Researcher: The target is tropinone reductase I from Pentapetalae, possibly just one domain of it.

Its sequence: MAQEGNGNSSRCSSHNGDNGNRWSLQGMTALVTGGTKGIGHAVVEELARLGATVYTCSRNEAEINECLKDWKSKGFRVAGSACDVSSKSEREKLMFAVSSVFHGKLNILVSLTRP

The starting nanobody: QVQLQESGGGLVQPGGSLRLSCAASGSISNILISGWYRQTPGNQRELVATINAFGNTKYADSLKGRFTISRENAENTVYLQMNSLKPEDTAIYYCKYVIILRRVNPYYYWGQGTQVTVSS

Computed backbone of the complex, before any changes:
């Protein structure tokens, strides 16, 4: 990593500091469609690990509920619902729910094609 | 079926405090956001404060610093602590919950309202 002189990029702090020298998504909101399997699941966890709050969905209601339980037990800030993103009606309701939970602010959208 | 039970309103002198509560009961699964709105005669309901599923809060700018919203997760209850009350805070206060009951369908629930009167 290139060295940033003392006070240039951040008044660089200890390894636990987050004064601009570390990737952080603290305060960011994200929607990840298809977040219960494969790449989607990894994306949800990585965004949450970096400090984002994440809303996700899957067609399979039992699967999304199980993932939400697991994520809660890990301390990740993830919410979600069952949603068939190939359905226009369900996509509209999903965006309404996302807007409600995020107070109208969505920063990150990861749309993984999975009807 | 979700029922909301509001309490804590009443008459108070300027500078005083009140704590409103709103308990949600019934078929409750996924509460996305809850909060408080208020309404004076002849006006639309206006936002007071909200708290989302993650604990993040939002306040009307004019009320910042005087009101605090909080939530008791075990009882699905949201509270509004109102300090330094002014006559212009006189209004009917309504709680609102946005809940997912099935799949992705959001449902909106409003309390019946509780009167707060600040009078010198």
């Amino acid at each position: 990593m290139a060295q940033e002189g003392n006070g240039n990029s951040s008044r660089c702090s200890s390894h636990n500091g987050d004064n601009g020298n570390r990737w952080s998504l603290q305060g960011m909101t994200a929607l990840v469609t298809g977040g219960t399997k494969g790449i989607g699941h990894a994306v949800v966890e990585e965004l949450a690990r970096l400090g984002a709050t994440v809303y996700t969905c899957s067609r399979n209601e039992a699967e999304i509920n199980e993932c939400l339980k697991d994520w809660k037990s890990k301390g990740f800030r993830v919410a979600g619902s069952a949603c068939d993103v190939s359905s226009k009606s369900e996509r509209e309701k999903l965006m309404f729910a996302v807007s409600s939970v995020f107070h109208g602010k969505l920063n990150i959208l990861v749309s993984l094609t999975r009807p | 079926q979700v029922q909301l039970q509001e309490s804590g309103g009443g008459l108070v002198q300027p500078g005083g405090s009140l704590r409103l509560s709103c308990a949600a009961s019934g078929s409750i699964s996924n509460i996305l956001i809850s909060g408080w709105y208020r309404q004076t005669p002849g006006n639309q309901r206006e936002l007071v404060a909200t708290i989302n599923a993650f604990g993040n809060t939002k306040y009307a700018d004019s009320l910042k610093g005087r009101f605090t919203i909080s939530r008791e997760n075990a009882e699905n209850t949201v509270y509004l602590q109102m300090n330094s009350l002014k006559p212009e805070d006189t209004a009917i206060y309504y709680c609102k919950y946005v809940i997912i009951l099935r799949r992705v369908n959001p449902y909106y629930y409003w309390g019946q309202g509780t009167q707060v009167t600040v009078s010198s």

What is the site like?

Modeller: It spans helices, strands and loops, with nonpolar target residues such as A79, F96 and V101 alongside charged R77, E90 and K93. Numbering is sequential along each chain, not by an antibody scheme. All structures and outcomes here are computed predictions, not measurements.

Researcher: What do A53->Y, R103->S and P106->L do to the nanobody?

Modeller: This variant scores far below the start. Originally, binder A53 grazes target V101, R103 lies against target A82 and forms a salt bridge with E90, and P106 rests on target F96. The variant cannot be placed reliably, and the three effects cannot be separated.

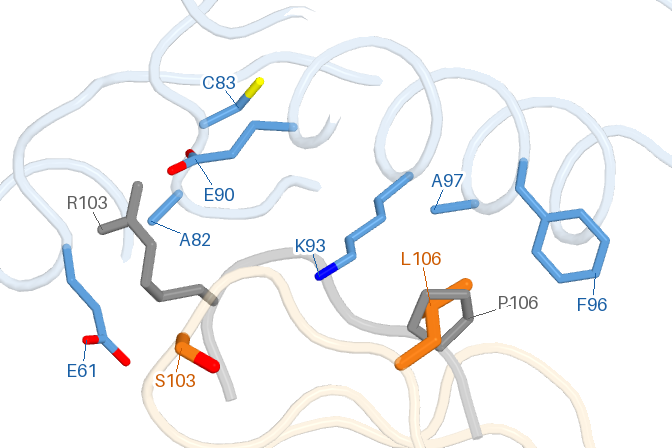
R103->S and P106->L near target A82, E90 and F96, with old side chains gray, new ones orange and target residues blue. The close-ups each come from a single predicted structure, whose polar contacts are dashed; some don't hold up in repeat predictions, and the text doesn't count them.

Researcher: And L32->F, N52->H and Y108->K?

Modeller: Computed binding drops sharply. In the start, L32 contacts target Y55 and A97, N52 hydrogen-bonds to the backbone of target V101, and Y108 meets target F96. Larger rings at 32 and 52 may crowd the interface, but no dependable pose confirms that.

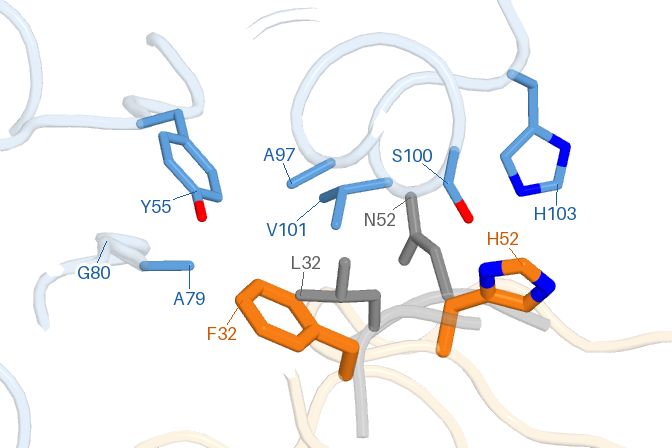
L32->F and N52->H near target Y55, A97, V101 and H103.

Researcher: What about L32->T alone, in CDR1?

Modeller: Predicted affinity is much lower, with no convincing pose. Threonine is shorter and more polar, so it probably cannot replace leucine's hydrophobic contact with target Y55 and A97.

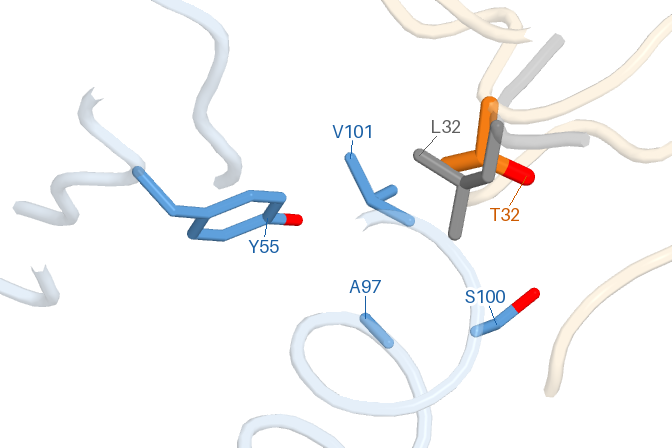
L32->T beside target Y55, A97, S100 and V101.

Researcher: And F54->R, in CDR2?

Modeller: By the model, it is far less likely to bind. Binder F54 nestles among target T53, R77, V78, A79, V101 and F102. The variant has no reliable placement, plausibly because arginine brings a positive charge into a largely nonpolar patch beside target R77.

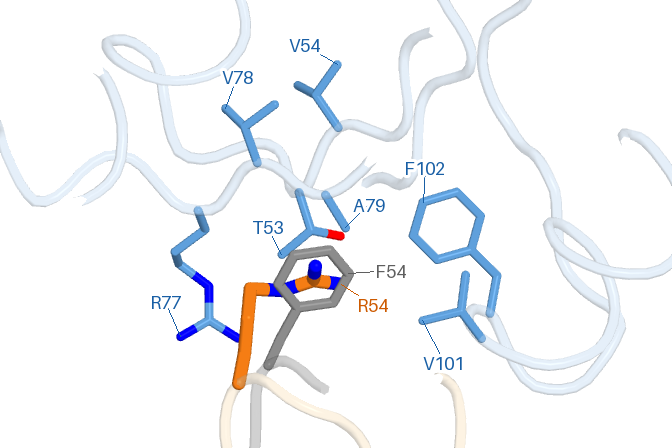
F54->R laid onto the earlier pose, among target R77, A79, V101 and F102.

Researcher: How does T50->I with R103->G fare?

Modeller: It scores far below the start, which remains the current lead. Binder T50 only brushes target H103, while glycine removes the side chain that pairs with target E90. Either substitution could be responsible, and the model settles on no pose.

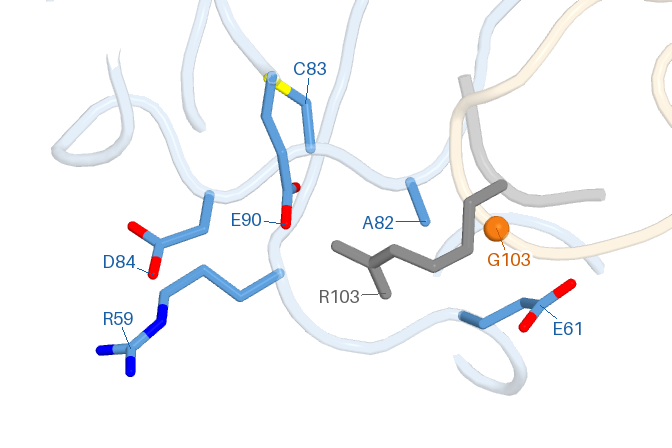
R103->G near target E61, A82 and E90.

Researcher: What does N30->K do in CDR1?

Modeller: Computed binding goes up greatly, making this the current lead. The asparagine hydrogen-bonds to the backbone of target G80. Lysine lies against G80 and hydrogen-bonds to target N65, so its longer reach may explain the gain.

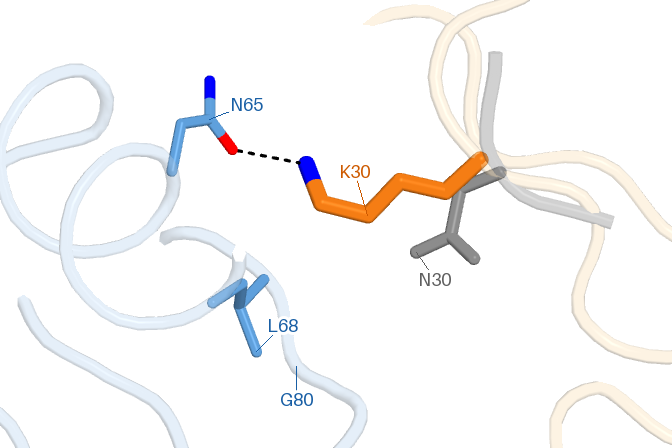
N30->K with target N65, L68 and G80.

Researcher: Keeping K30, what about T50->Y?

Modeller: That falls far below the current lead. There, binder T50 hydrogen-bonds to target H103. Tyrosine is probably too bulky for that spot, though the variant gives no trustworthy pose to inspect.

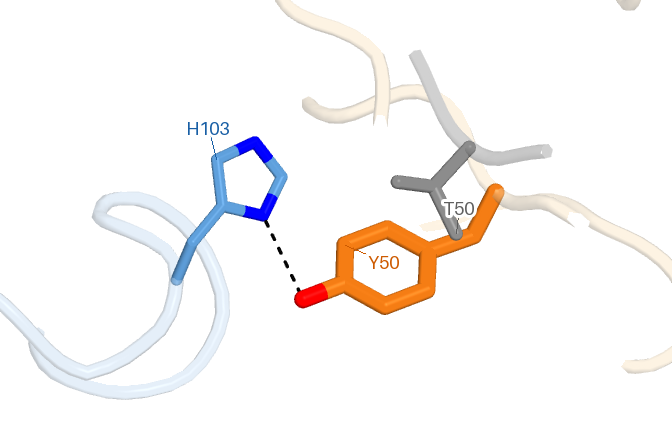
T50->Y beside target H103.

Researcher: And R102->G, in CDR3?

Modeller: Predicted affinity is higher, so G102 is carried forward. Both residues merely skim target E61, so direct contacts don't explain it. Elsewhere, binder T50, V98 and R103 gain packing against target H103, S100 and E61 respectively, while N52 loses its contact with target H103 and two CDR3 backbone hydrogen bonds disappear. Glycine may let the loop resettle.

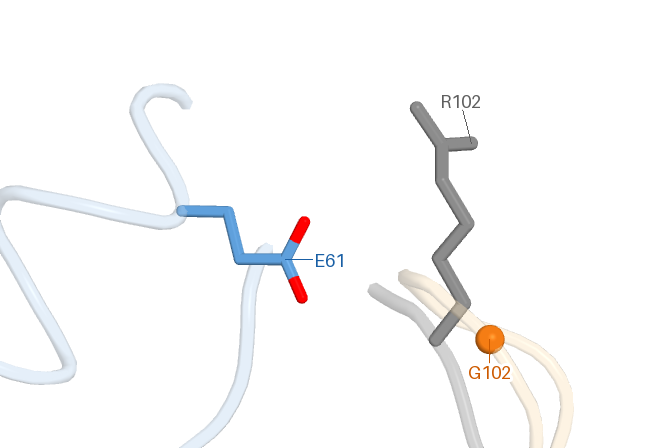
R102->G beside target E61.

Researcher: What happens with A53->V?

Modeller: Computed binding is essentially unchanged, and the current lead stays. Alanine hardly reaches target A79, whereas valine fits against A79 and V101. Binder L32 and I33 lose contact with target Y55 and H103 respectively, perhaps offsetting that.

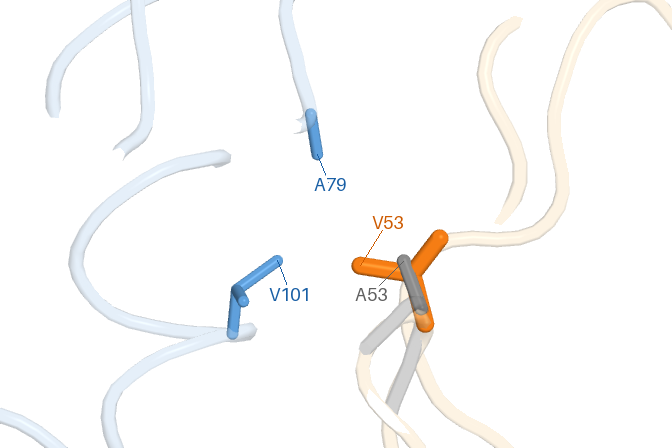
A53->V with target A79 and V101.

Researcher: And A53->V together with N56->D and P106->V?

Modeller: This variant scores above the current lead and replaces it. V53 again meets target A79 and V101, and D56 turns a hydrogen bond with target R77 into a salt bridge. V106 keeps proline's contact with target F96 but not K93, while binder K30 and I33 lose contacts. Since V53 alone is neutral, the salt bridge is a plausible contributor, but no variant isolates it.

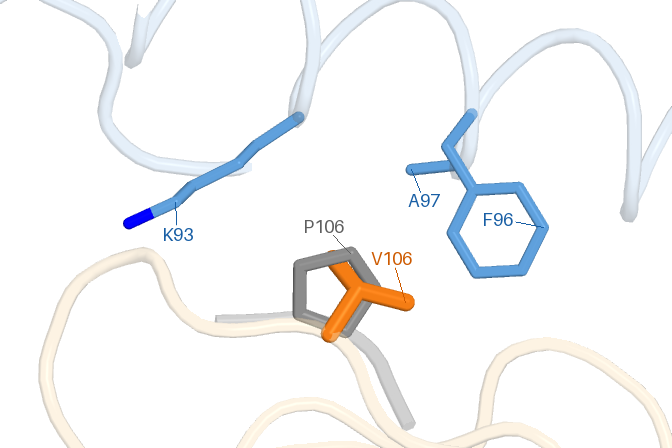
P106->V near target K93, F96 and A97.

Researcher: From there, what does T50->M do?

Modeller: Predicted affinity is far lower. Methionine presses against target H103, which threonine only grazes here, so the contacts alone don't explain the loss. Taken with the tyrosine result, it suggests limited room at position 50.

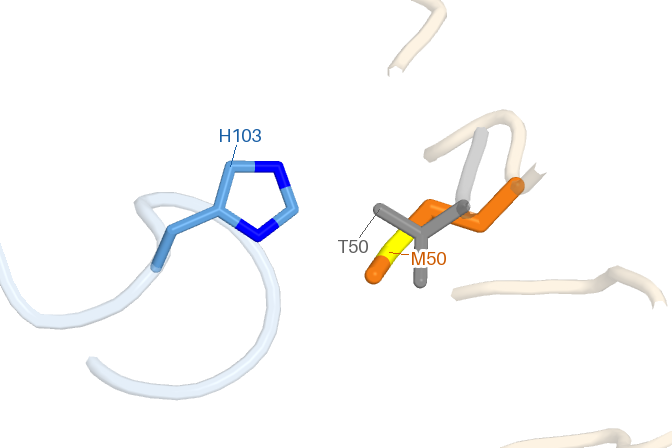
T50->M beside target H103.

Researcher: What about T50->I, F54->A and N105->D?

Modeller: Computed binding goes down steeply, and the nanobody adopts a different pose, with I50 against target I39. Binder F54's broad contacts and N105's hydrogen bond to target K93 vanish, and neither replacement finds a steady partner. Losing the aromatic ring is a likely cause, though I50 is also suspect.

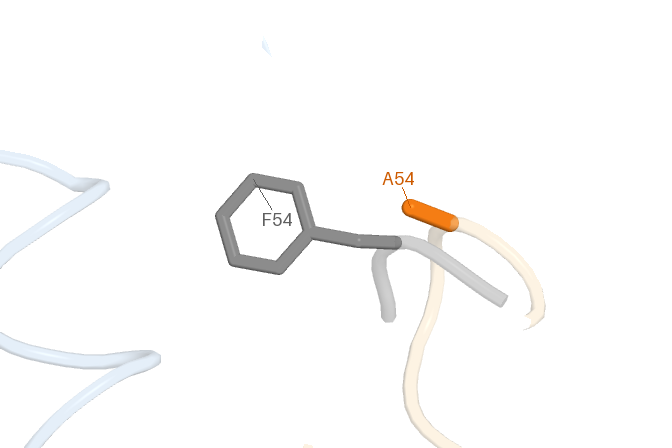
F54->A with the old binder laid onto the new pose, and no target residue close enough to draw.

Researcher: And N52->D with V53->A?

Modeller: The model rates it less likely to bind than the current lead. D52 loses asparagine's hydrogen bond to the backbone of target V101, and A53 gives up the packing against target A79 and V101. Binder K30 regains its contacts with target N65 and G80, without rescuing the variant. Aspartate lacks the amide's hydrogen-bond donor, which may matter here.

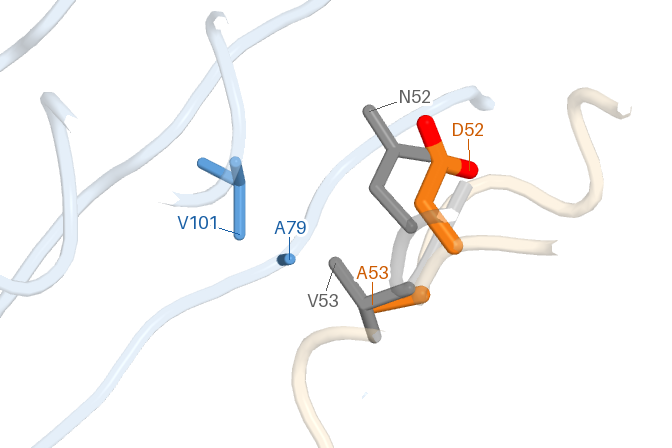
V53->A and N52->D near target A79 and V101.

Researcher: How does L32->M compare?

Modeller: It scores far below the current lead. Leucine touches target Y55, A97 and V101, while methionine misses A97, although binder K30 recovers its hydrogen bond to target N65. Leucine's branched shape seems to matter as well as its hydrophobicity.

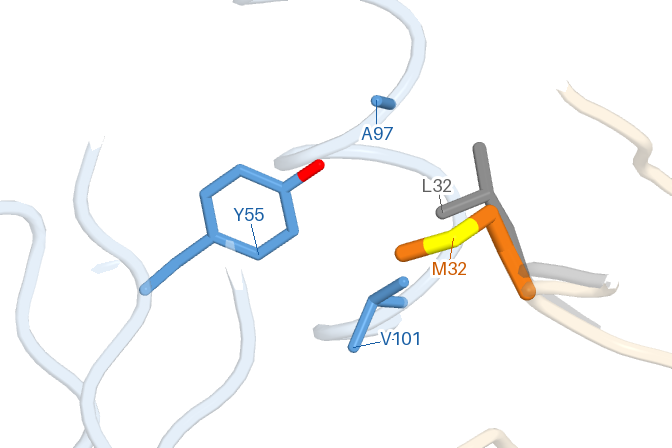
L32->M among target Y55, A97 and V101.

Researcher: What of N52->A, D56->N and R103->E?

Modeller: Predicted affinity is much lower, and no reliable pose emerges. The substitutions remove the amide that bonds to target V101 and the charges that pair with target R77 and E90. Binder E103 may also repel target E90, but the effects cannot be told apart.

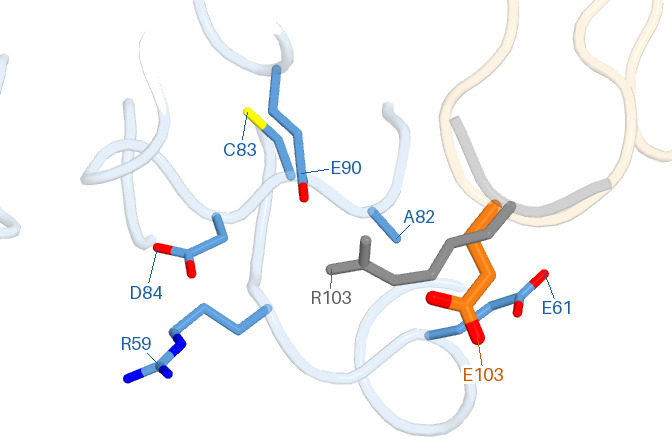
R103->E near target R59, A82, D84 and E90.

Researcher: And N105->D with Y108->A?

Modeller: Computed binding goes up, and both are kept. D105 forms a salt bridge with target K93 in place of a hydrogen bond, while position 108 scarcely touches target F96 either way. Binder V98 gains contact with target F96 and S100, and V106 with target A97, though F54 loses target V54. Charge pairing, reduced bulk or both could be responsible.

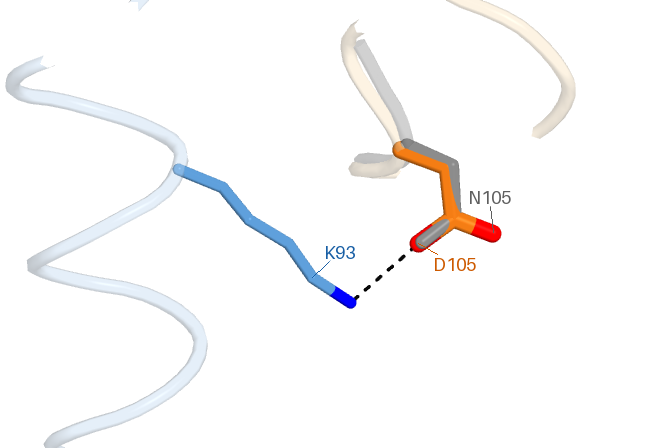
N105->D beside target K93.

Researcher: Which design is best overall?

Modeller: That variant, which scores far above the start. It carries N30->K, A53->V, N56->D, R102->G, N105->D, P106->V and Y108->A.

Its sequence: QVQLQESGGGLVQPGGSLRLSCAASGSISKILISGWYRQTPGNQRELVATINVFGDTKYADSLKGRFTISRENAENTVYLQMNSLKPEDTAIYYCKYVIILGRVDVYAYWGQGTQVTVSS

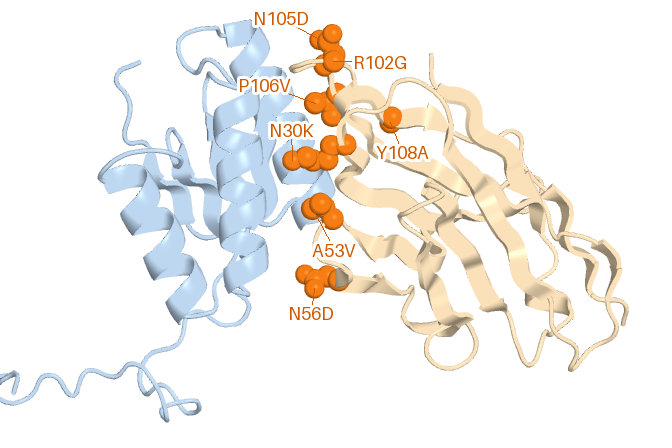
The final complex, with the target pale blue, the binder pale orange and side chains that differ from the start as orange spheres.

Researcher: So what does this target want from a binder?

Modeller: The predictions favor a hydrophobic core: leucine at binder position 32 against target Y55, A97 and V101, and phenylalanine at 54 in the patch around target A79 and F102. Around it they favor lysine at 30, glycine at 102 and asparagine at 52, bonded to the target backbone. Binder D56, R103 and D105 complement target R77, E90 and K93, although the evidence for these and for N52 comes only from combined substitutions.

The predictions argue against enlarging binder T50, swapping L32 even for methionine, removing the F54 ring, or giving up N52's amide or R103's positive charge.